# Designing a small helical binder for a YdhG-like protein

A cysteine in a short loop between strands is the most distinctive residue of this site, with tyrosines and basic side chains nearby. The target is a YdhG-like domain-containing protein from the Patescibacteria group, possibly just one domain of it, and the binder is a 68-residue miniprotein.

Target sequence: MNNDLKAKLGDKWLVFNKLHQFILSLSPEMECRLCTVYVRYMLGNNIIAVVYFRGKFVSSCQLDVGFAFKGKPKNHSFINAKYMNYPNINYSIKLKNSNDITKKLTDIIKSMIILNPSKKSYAK

Starting binder: GSNMTPEARRRLRRNARRVAEHALDVGASPDDAVFQLEDTARADSLPVTPEDVAEVMREVRREVAAEQ

Predicted complex (target, then binder):
Amino acid sequence: MNNDLKAKLGDKWLVFNKLHQFILSLSPEMECRLCTVYVRYMLGNNIIAVVYFRGKFVSSCQLDVGFAFKGKPKNHSFINAKYMNYPNINYSIKLKNSNDITKKLTDIIKSMIILNPSKKSYAK
Amino acid sequence: GSNMTPEARRRLRRNARRVAEHALDVGASPDDAVFQLEDTARADSLPVTPEDVAEVMREVRREVAAEQ
Repeated sequence: MNNDLKAKLGDKWLVFNKLHQFILSLSPEMECRLCTVYVRYMLGNNIIAVVYFRGKFVSSCQLDVGFAFKGKPKNHSFINAKYMNYPNINYSIKLKNSNDITKKLTDIIKSMIILNPSKKSYAK
Repeated sequence: GSNMTPEARRRLRRNARRVAEHALDVGASPDDAVFQLEDTARADSLPVTPEDVAEVMREVRREVAAEQ
């Protein structure tokens, strides 16, 4: 993630970068792609997370973050992510600032996130 | 030339419609929409190429735009 994105994000940079570094920490093989309104995170062929930073999903928050979870997390702030219409992404949380990214939250994400549910061969 | 089966094309177009409408809602670029459809096709294990995805997305984006 480069300095151009930092300039684009402005006051959202702090919360974004904190979350970004956390998601990257989940695996040294984590790859991401910067799009115009979100960042998509992937391990191999598995979509792990999407972080919306622009557009209607963030009208009432700084980031709207969707994850590939095993099931519904215990945290009340997570909601069903069907509205994001992104494959694998089933639960989301709206983050208002970097203080929302607590150790308690990241522990929940680590316990629920599916990083490598099954190794799919594309030798088709 | 496209080698998509009729079934794969039908499924790809259905997904492309959702992606195109979503892209308008959130302000995603045309390239972002193609990228999201590629992700969707991969998750669905559709037997399509990146060229098929780009072609279908162009068609559907034009259709969605014409309906406005």

Every structure and outcome here comes from computational prediction, not from an assay. Each candidate adds substitutions to the best design so far and is compared with it.

## The first helix and the rim of the site

Q: Binder His22 hydrogen-bonds to target Tyr52 and the Met84 backbone, Arg42 lies near target Arg40, and Val19 and Gly27 only graze the site. Would V19Q, H22F, G27F and R42N be a gain or a loss for binding?

A: A large predicted loss, with no reliable placement on the target. Phenylalanine cannot make histidine's hydrogen bonds, which may contribute.

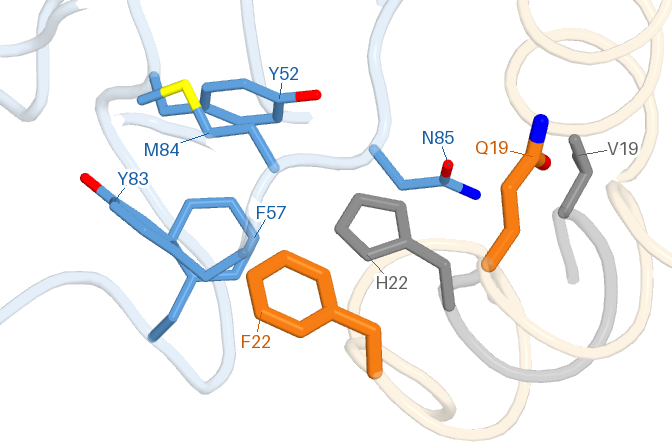
H22F and V19Q near target Tyr52, Met84 and Asn85, with old side chains gray, new ones orange and target residues blue. Each close-up shows one of several predicted models, with close polar atoms joined by dashes; a bond that most other predictions lack is treated as absent in the text.

Q: Binder Asp39 forms a salt bridge with target Arg40, and Val26 rests against target Val37 and Phe57. Would V26I, G27F, D39N and R42G hurt how the binder sticks?

A: Yes, they are predicted to hurt badly, leaving the binding position uncertain. Asparagine keeps aspartate's shape without its charge, so the salt bridge is one suspect.

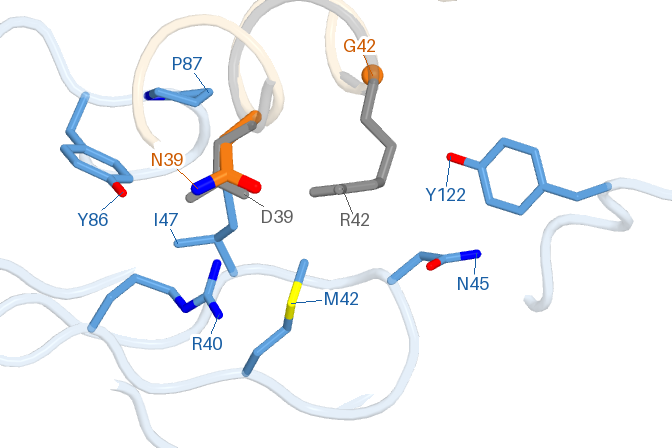
D39N and R42G, overlaid on the earlier pose, near target Arg40, Asn45 and Tyr86.

Q: Binder Asp25 pairs with target Lys56, Ala28 brushes target Thr36 and Val37, and Ser45 has no steady partner. With D25E, A28M and S45G, does the binder become less sticky?

A: No, it is predicted to be about equally sticky. Met28 reaches target Tyr52, but Glu25 hardly meets Lys56 and binder His22 loses its Tyr52 hydrogen bond. Gains and losses may cancel.

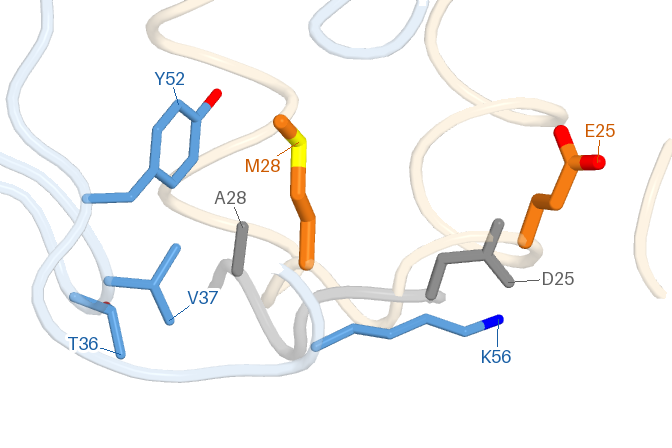
D25E and A28M near target Tyr52 and Lys56.

Q: Binder Gln36 hydrogen-bonds to the target's Asn85 backbone, while His22 and Asp25 engage target Tyr52 and Lys56. Suppose H22Y, D25R, Q36L and R42Q were present. Would this be a poorer binder?

A: Yes, a much poorer one in the prediction, with no convincing complex. Among other possible causes, Arg25 would face a like charge on Lys56.

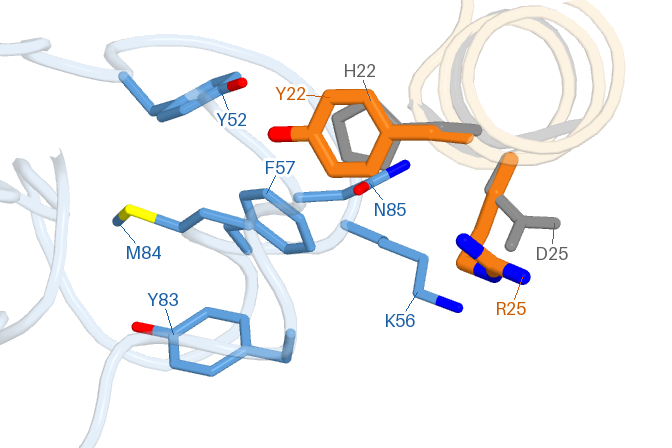
H22Y and D25R, overlaid on the earlier pose, near target Tyr52, Lys56 and Met84.

## The second helix and the cysteine loop

Q: Binder Asp32 hydrogen-bonds to target Thr36, and Phe35 lies across target Arg33, Cys35 and Arg40. Compared with the best design so far, does A28R, D32V, F35E and R42N improve binding?

A: No, predicted binding declines steeply and the docking is unresolved. Valine's side chain cannot hydrogen-bond, and glutamate offers less nonpolar cover for Cys35; either could matter.

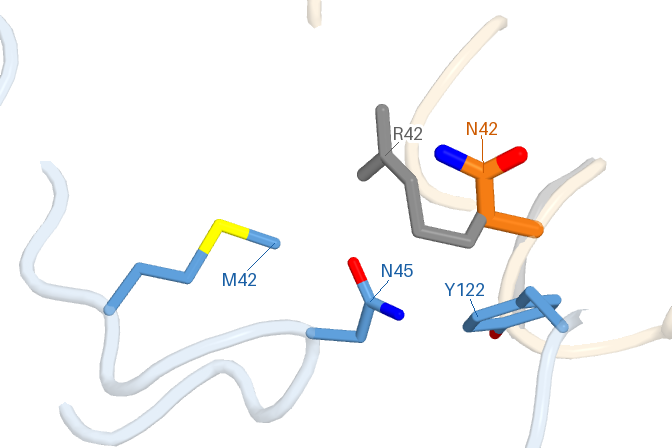
R42N, overlaid on the earlier pose, near target Met42, Asn45 and Tyr122.

Q: Binder Asp32 and Gln36 bond to the target backbone at Thr36 and Asn85, and Arg18 skims target Asn85. Would R18Y, D32S, Q36Y and S45D be a gain or a loss?

A: A heavy computed loss, without a trustworthy pose. Serine may fall short of the loop, or tyrosine may crowd target Tyr86.

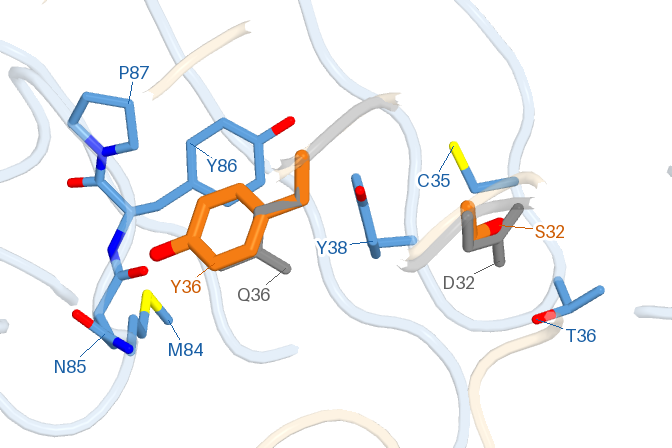
Q36Y and D32S, overlaid on the earlier pose, near target Thr36, Asn85 and Tyr86.

Q: Binder Ala28 is still barely engaged, Phe35 covers target Cys35, and Gln36 lies against target Tyr86. Would A28M, F35M and Q36M hurt binding?

A: No, they should help, according to the prediction. Met28 nestles against target Tyr38 and Tyr52, Met35 keeps phenylalanine's partners, and Met36 trades a hydrogen bond for packing on target Asn85 and Tyr86. Flexible, nonpolar methionine plausibly molds to these surfaces, though no single substitution can be credited. All three are carried forward.

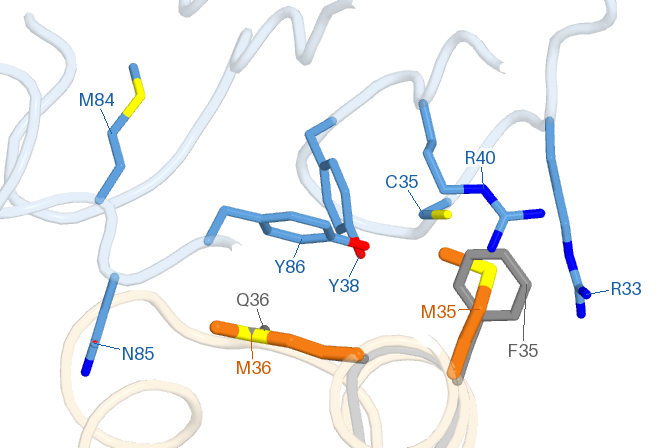
F35M and Q36M near target Cys35, Arg40, Asn85 and Tyr86.

Q: Binder Ser29 hydrogen-bonds to target Thr36, Asp39 holds target Arg40 and Tyr86, and Arg18 skims target Asn85. With R18Y, S29D and D39H, does the binder become less sticky?

A: Yes, less sticky as modelled. The binder shifts: Tyr18 bonds to Asn85 and Asp29 pairs with target Arg33, but His39 has no steady partner and Met28 leaves target Tyr38 and Tyr52. The new contacts apparently do not replace the old.

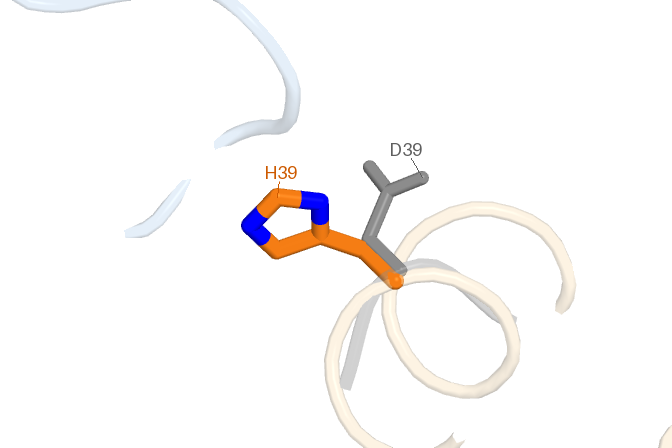
D39H, with the old binder overlaid on the new pose and no target residue close enough to draw.

Q: Binder Val26 touches target Phe57, Glu38 has no lasting contact, and Asp39 pairs with target Arg40. Suppose V26A, E38L and D39Q were present. Would this be a poorer binder?

A: Yes, far poorer by prediction, with no dependable pose. Alanine offers Phe57 less surface and glutamine cannot form the salt bridge; both may count.

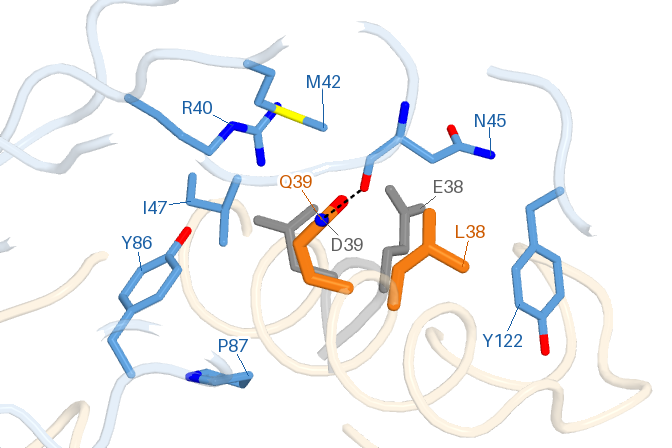
D39Q and E38L near target Arg40, Ile47 and Tyr86.

## The edges of the interface

Q: Binder Asp25 pairs with target Lys56, while Glu38, Ser45 and Leu46 make no steady target contact. Does D25N, E38S, S45A and L46S improve on the best design so far?

A: No, predicted binding declines. Uncharged Asn25 only brushes Lys56, and the others remain unengaged. Since the earlier Glu25 candidate also lost this salt bridge with no net cost, the contacts explain the result only in part.

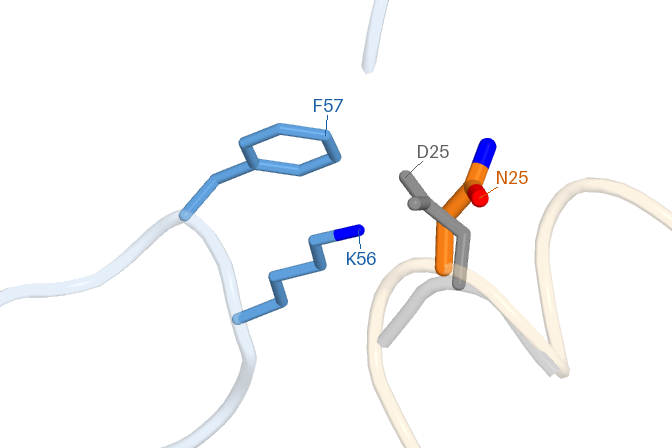
D25N near target Lys56 and Phe57.

Q: Binder Thr40 grazes target Pro87, Arg42 rests on target Asn45, and Arg11 and Met57 have no steady target contact. Would R11Q, T40I, R42L and M57E be a gain or a loss?

A: A large predicted gain. Binder Ile40 and Ala43 now pack against Pro87, Leu42 keeps the Asn45 contact, and Val26 gains a backbone hydrogen bond with target Lys56. Gln11 and Glu57 stay unengaged. Isoleucine probably suits proline's nonpolar ring, and removing a positive charge may suit this basic site, but neither effect is isolated. All four are carried forward.

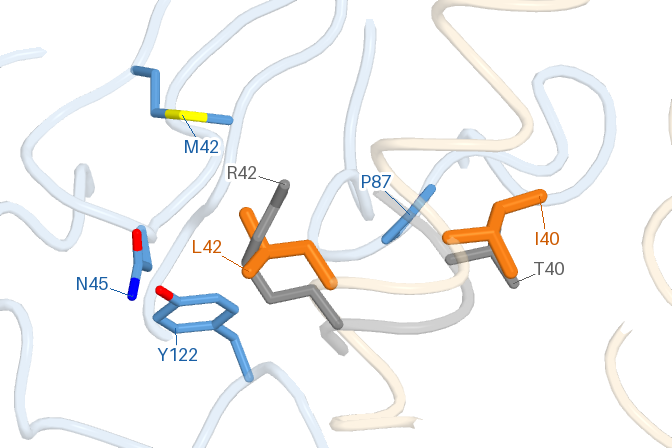
R42L and T40I near target Met42, Asn45 and Pro87.

## The center of the site and its charges

Q: Binder Asp32 now bonds to the target backbone at Thr36 and Val37, Met28 lies against target Tyr38 and Tyr52, and Asp25 and Asp39 form salt bridges. Would D25E, M28Y, D32E and D39E hurt binding?

A: Yes, they are predicted to hurt severely, and no clear pose emerges. Every charge is preserved, so longer acids or the bulkier ring probably spoil the fit.

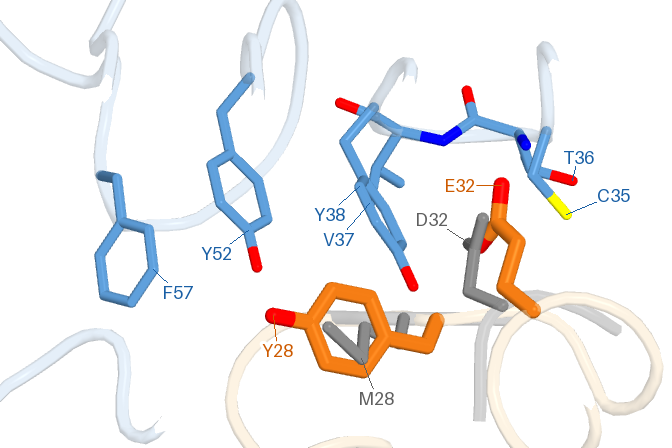
D32E and M28Y, overlaid on the earlier pose, near target Thr36, Val37, Tyr38 and Tyr52.

Q: Binder Met35 sits among target Arg33, Cys35, Tyr38 and Arg40, and Leu42 touches target Asn45. With D25E, M35R and L42Q, does the binder become less sticky?

A: Yes, far less sticky in the model, which cannot settle on a complex. An arginine between two target arginines is likely to be repelled.

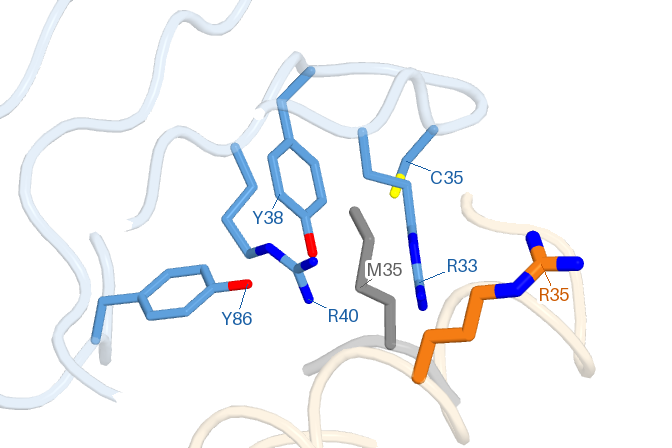
M35R near target Arg33, Cys35 and Arg40.

Q: Beside binder Met35, Glu38 now forms a salt bridge with target Arg33. Suppose D25E, M35D, E38Q and L42F were present. Would this be a poorer binder?

A: Yes, a far poorer one as computed, with its placement in doubt. Gln38 cannot keep the salt bridge. Aspartate complements the nearby arginines in charge, but position 35 may need nonpolar bulk more.

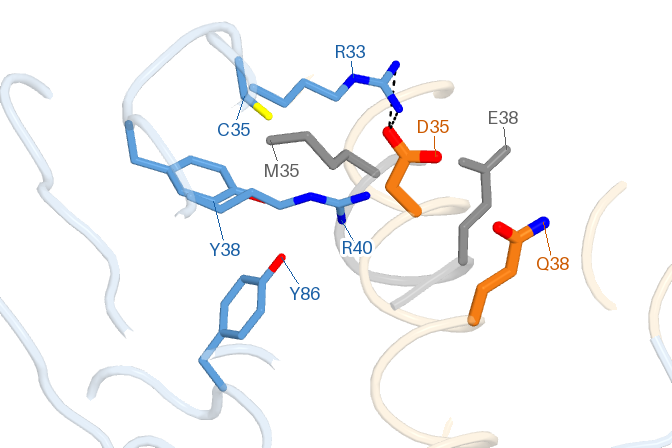
M35D and E38Q near target Arg33, Tyr38 and Arg40.

## The loops flanking the center

Q: Binder His22 bonds to the target's Met84 backbone, Met28 contacts target Tyr38 and Tyr52, and Ser29 bonds to target Thr36. Does H22L, M28Q and S29V improve on the best design so far?

A: No, predicted binding falls sharply, and no credible pose remains. Losing side-chain hydrogen bonds while putting an amide against the tyrosines is a plausible cause.

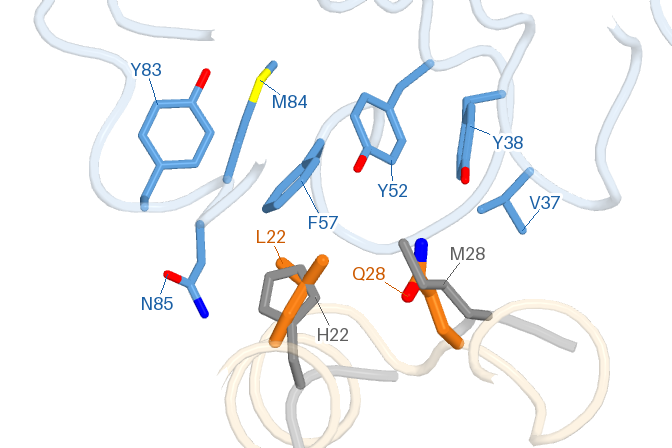
H22L and M28Q near target Tyr38, Tyr52 and Met84.

Q: Binder Asp31 skims target Cys35, Asp32 grips that loop, Met35 covers the cysteine, and Glu38 pairs with target Arg33. Would D31M, D32K, M35L and E38M be a gain or a loss?

A: A major predicted loss, with the docking undetermined. Removing three acids and adding lysine probably clashes with this basic surface, so leucine itself cannot be judged.

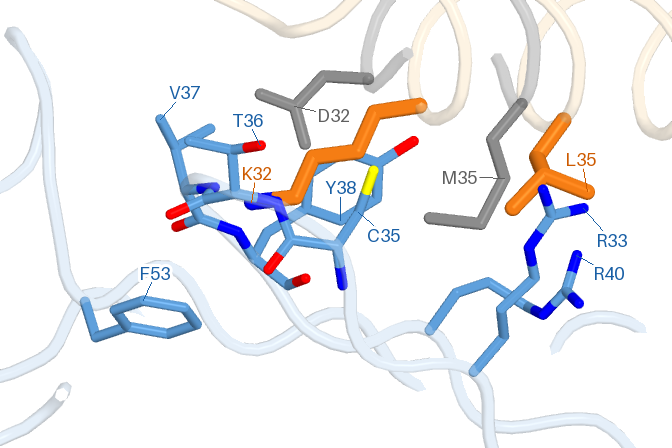
D32K and M35L, overlaid on the earlier pose, near target Arg33, Cys35 and Thr36.

Q: Binder Arg18 now hydrogen-bonds to target Asn85, Met36 rests on target Asn85 and Tyr86, and Asp32 and Asp39 make polar contacts. Would R18F, D32Q, M36A and D39S hurt binding?

A: Yes, they are expected to hurt greatly, and the complex is poorly defined. Both central acids disappear and alanine offers little packing, so several causes are possible.

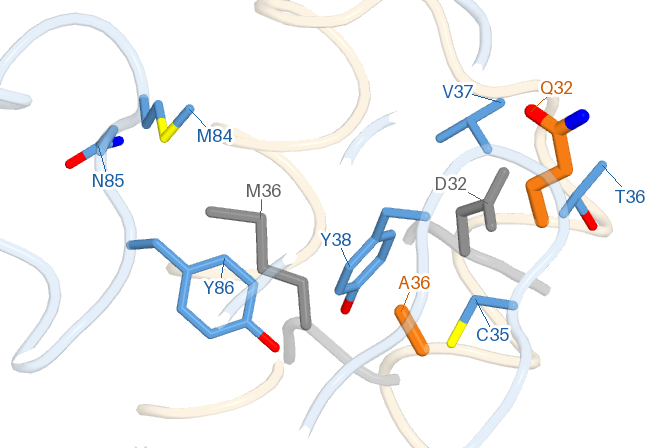
D32Q and M36A near target Thr36, Asn85 and Tyr86.

Q: Binder Asp32 fits against target Cys35 through Tyr38, Met36 against target Tyr86, and Leu42 against target Asn45. With D32E, M36R and L42G, does the binder become less sticky?

A: Yes, much less sticky by prediction, with no secure placement. Glutamate may overshoot the loop, arginine adds positive charge, and glycine can destabilize a helix.

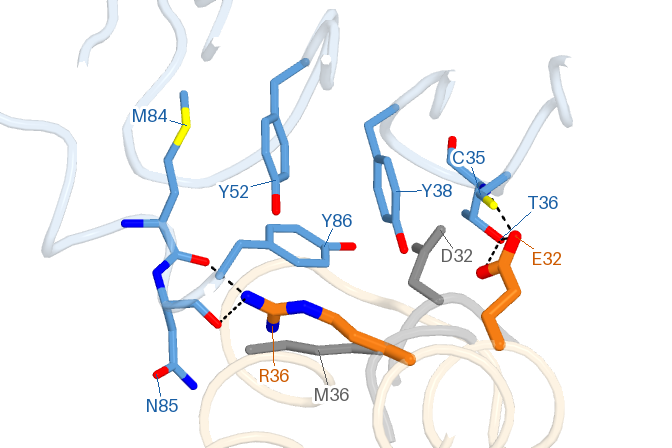
D32E and M36R near target Cys35, Thr36 and Tyr86.

Q: Binder His22 holds target Met84, Asp25 pairs with target Lys56, Met36 spans target Asn85 and Tyr86, and Leu42 touches target Asn45. Suppose H22V, D25Y, M36I and L42V were present. Would this be a poorer binder?

A: Yes, a far poorer one in the prediction, although it still docks. Val22 meets Asn85 instead of Met84, Tyr25 merely packs against Lys56, Ile36 keeps only Tyr86, and Val42 loses its partner. Binder Met28 also leaves target Tyr52. These accumulated losses probably explain the drop.

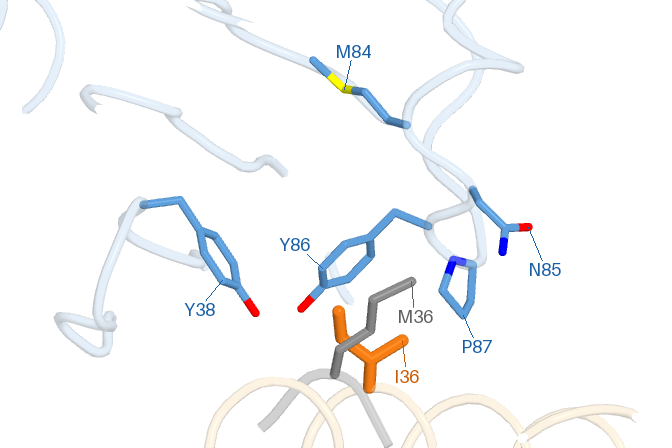
M36I near target Asn85, Tyr86 and Pro87.

## What this target wants from a binder

The best design overall combines A28M, F35M and Q36M with R11Q, T40I, R42L and M57E. Its modelled interface is confident, and it is predicted to bind far better than the start.

Final binder: GSNMTPEARRQLRRNARRVAEHALDVGMSPDDAVMMLEDIALADSLPVTPEDVAEVEREVRREVAAEQ

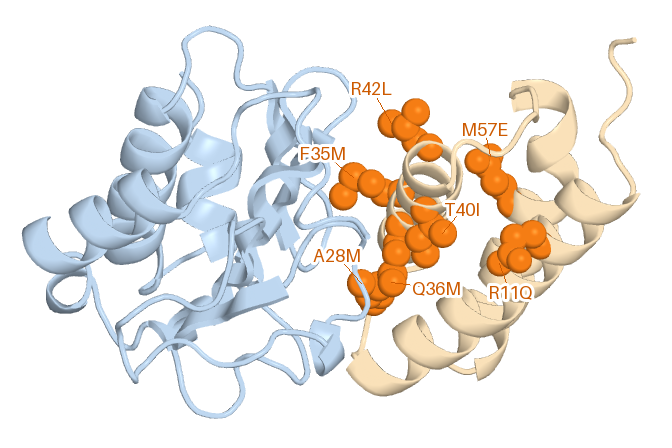
The final complex, with the target pale blue, the binder pale orange and side chains changed from the start shown as orange spheres.

Because substitutions come in groups, preferences at single positions are inferences. The predictions favor short acids at binder positions 32 and 39, one bonding to the backbone of the target's cysteine loop and the other to target Arg40 and Tyr86. Every candidate that replaces either fares worse, even with glutamate.

Around them, the predictions favor nonpolar packing: methionine at binder positions 28, 35 and 36 against the target's tyrosines and Cys35, Ile40 against target Pro87, and Leu42 beside target Asn45. At the rim, the favored design keeps binder His22 bonded to target Met84 and Val26 against target Phe57, with Asp25 and Glu38 paired to target Lys56 and Arg33.

The predictions argue against adding positive charge facing this basic site, placing either charge at binder position 35, and trading the hydrogen-bonding His22 for a nonpolar or bulkier side chain.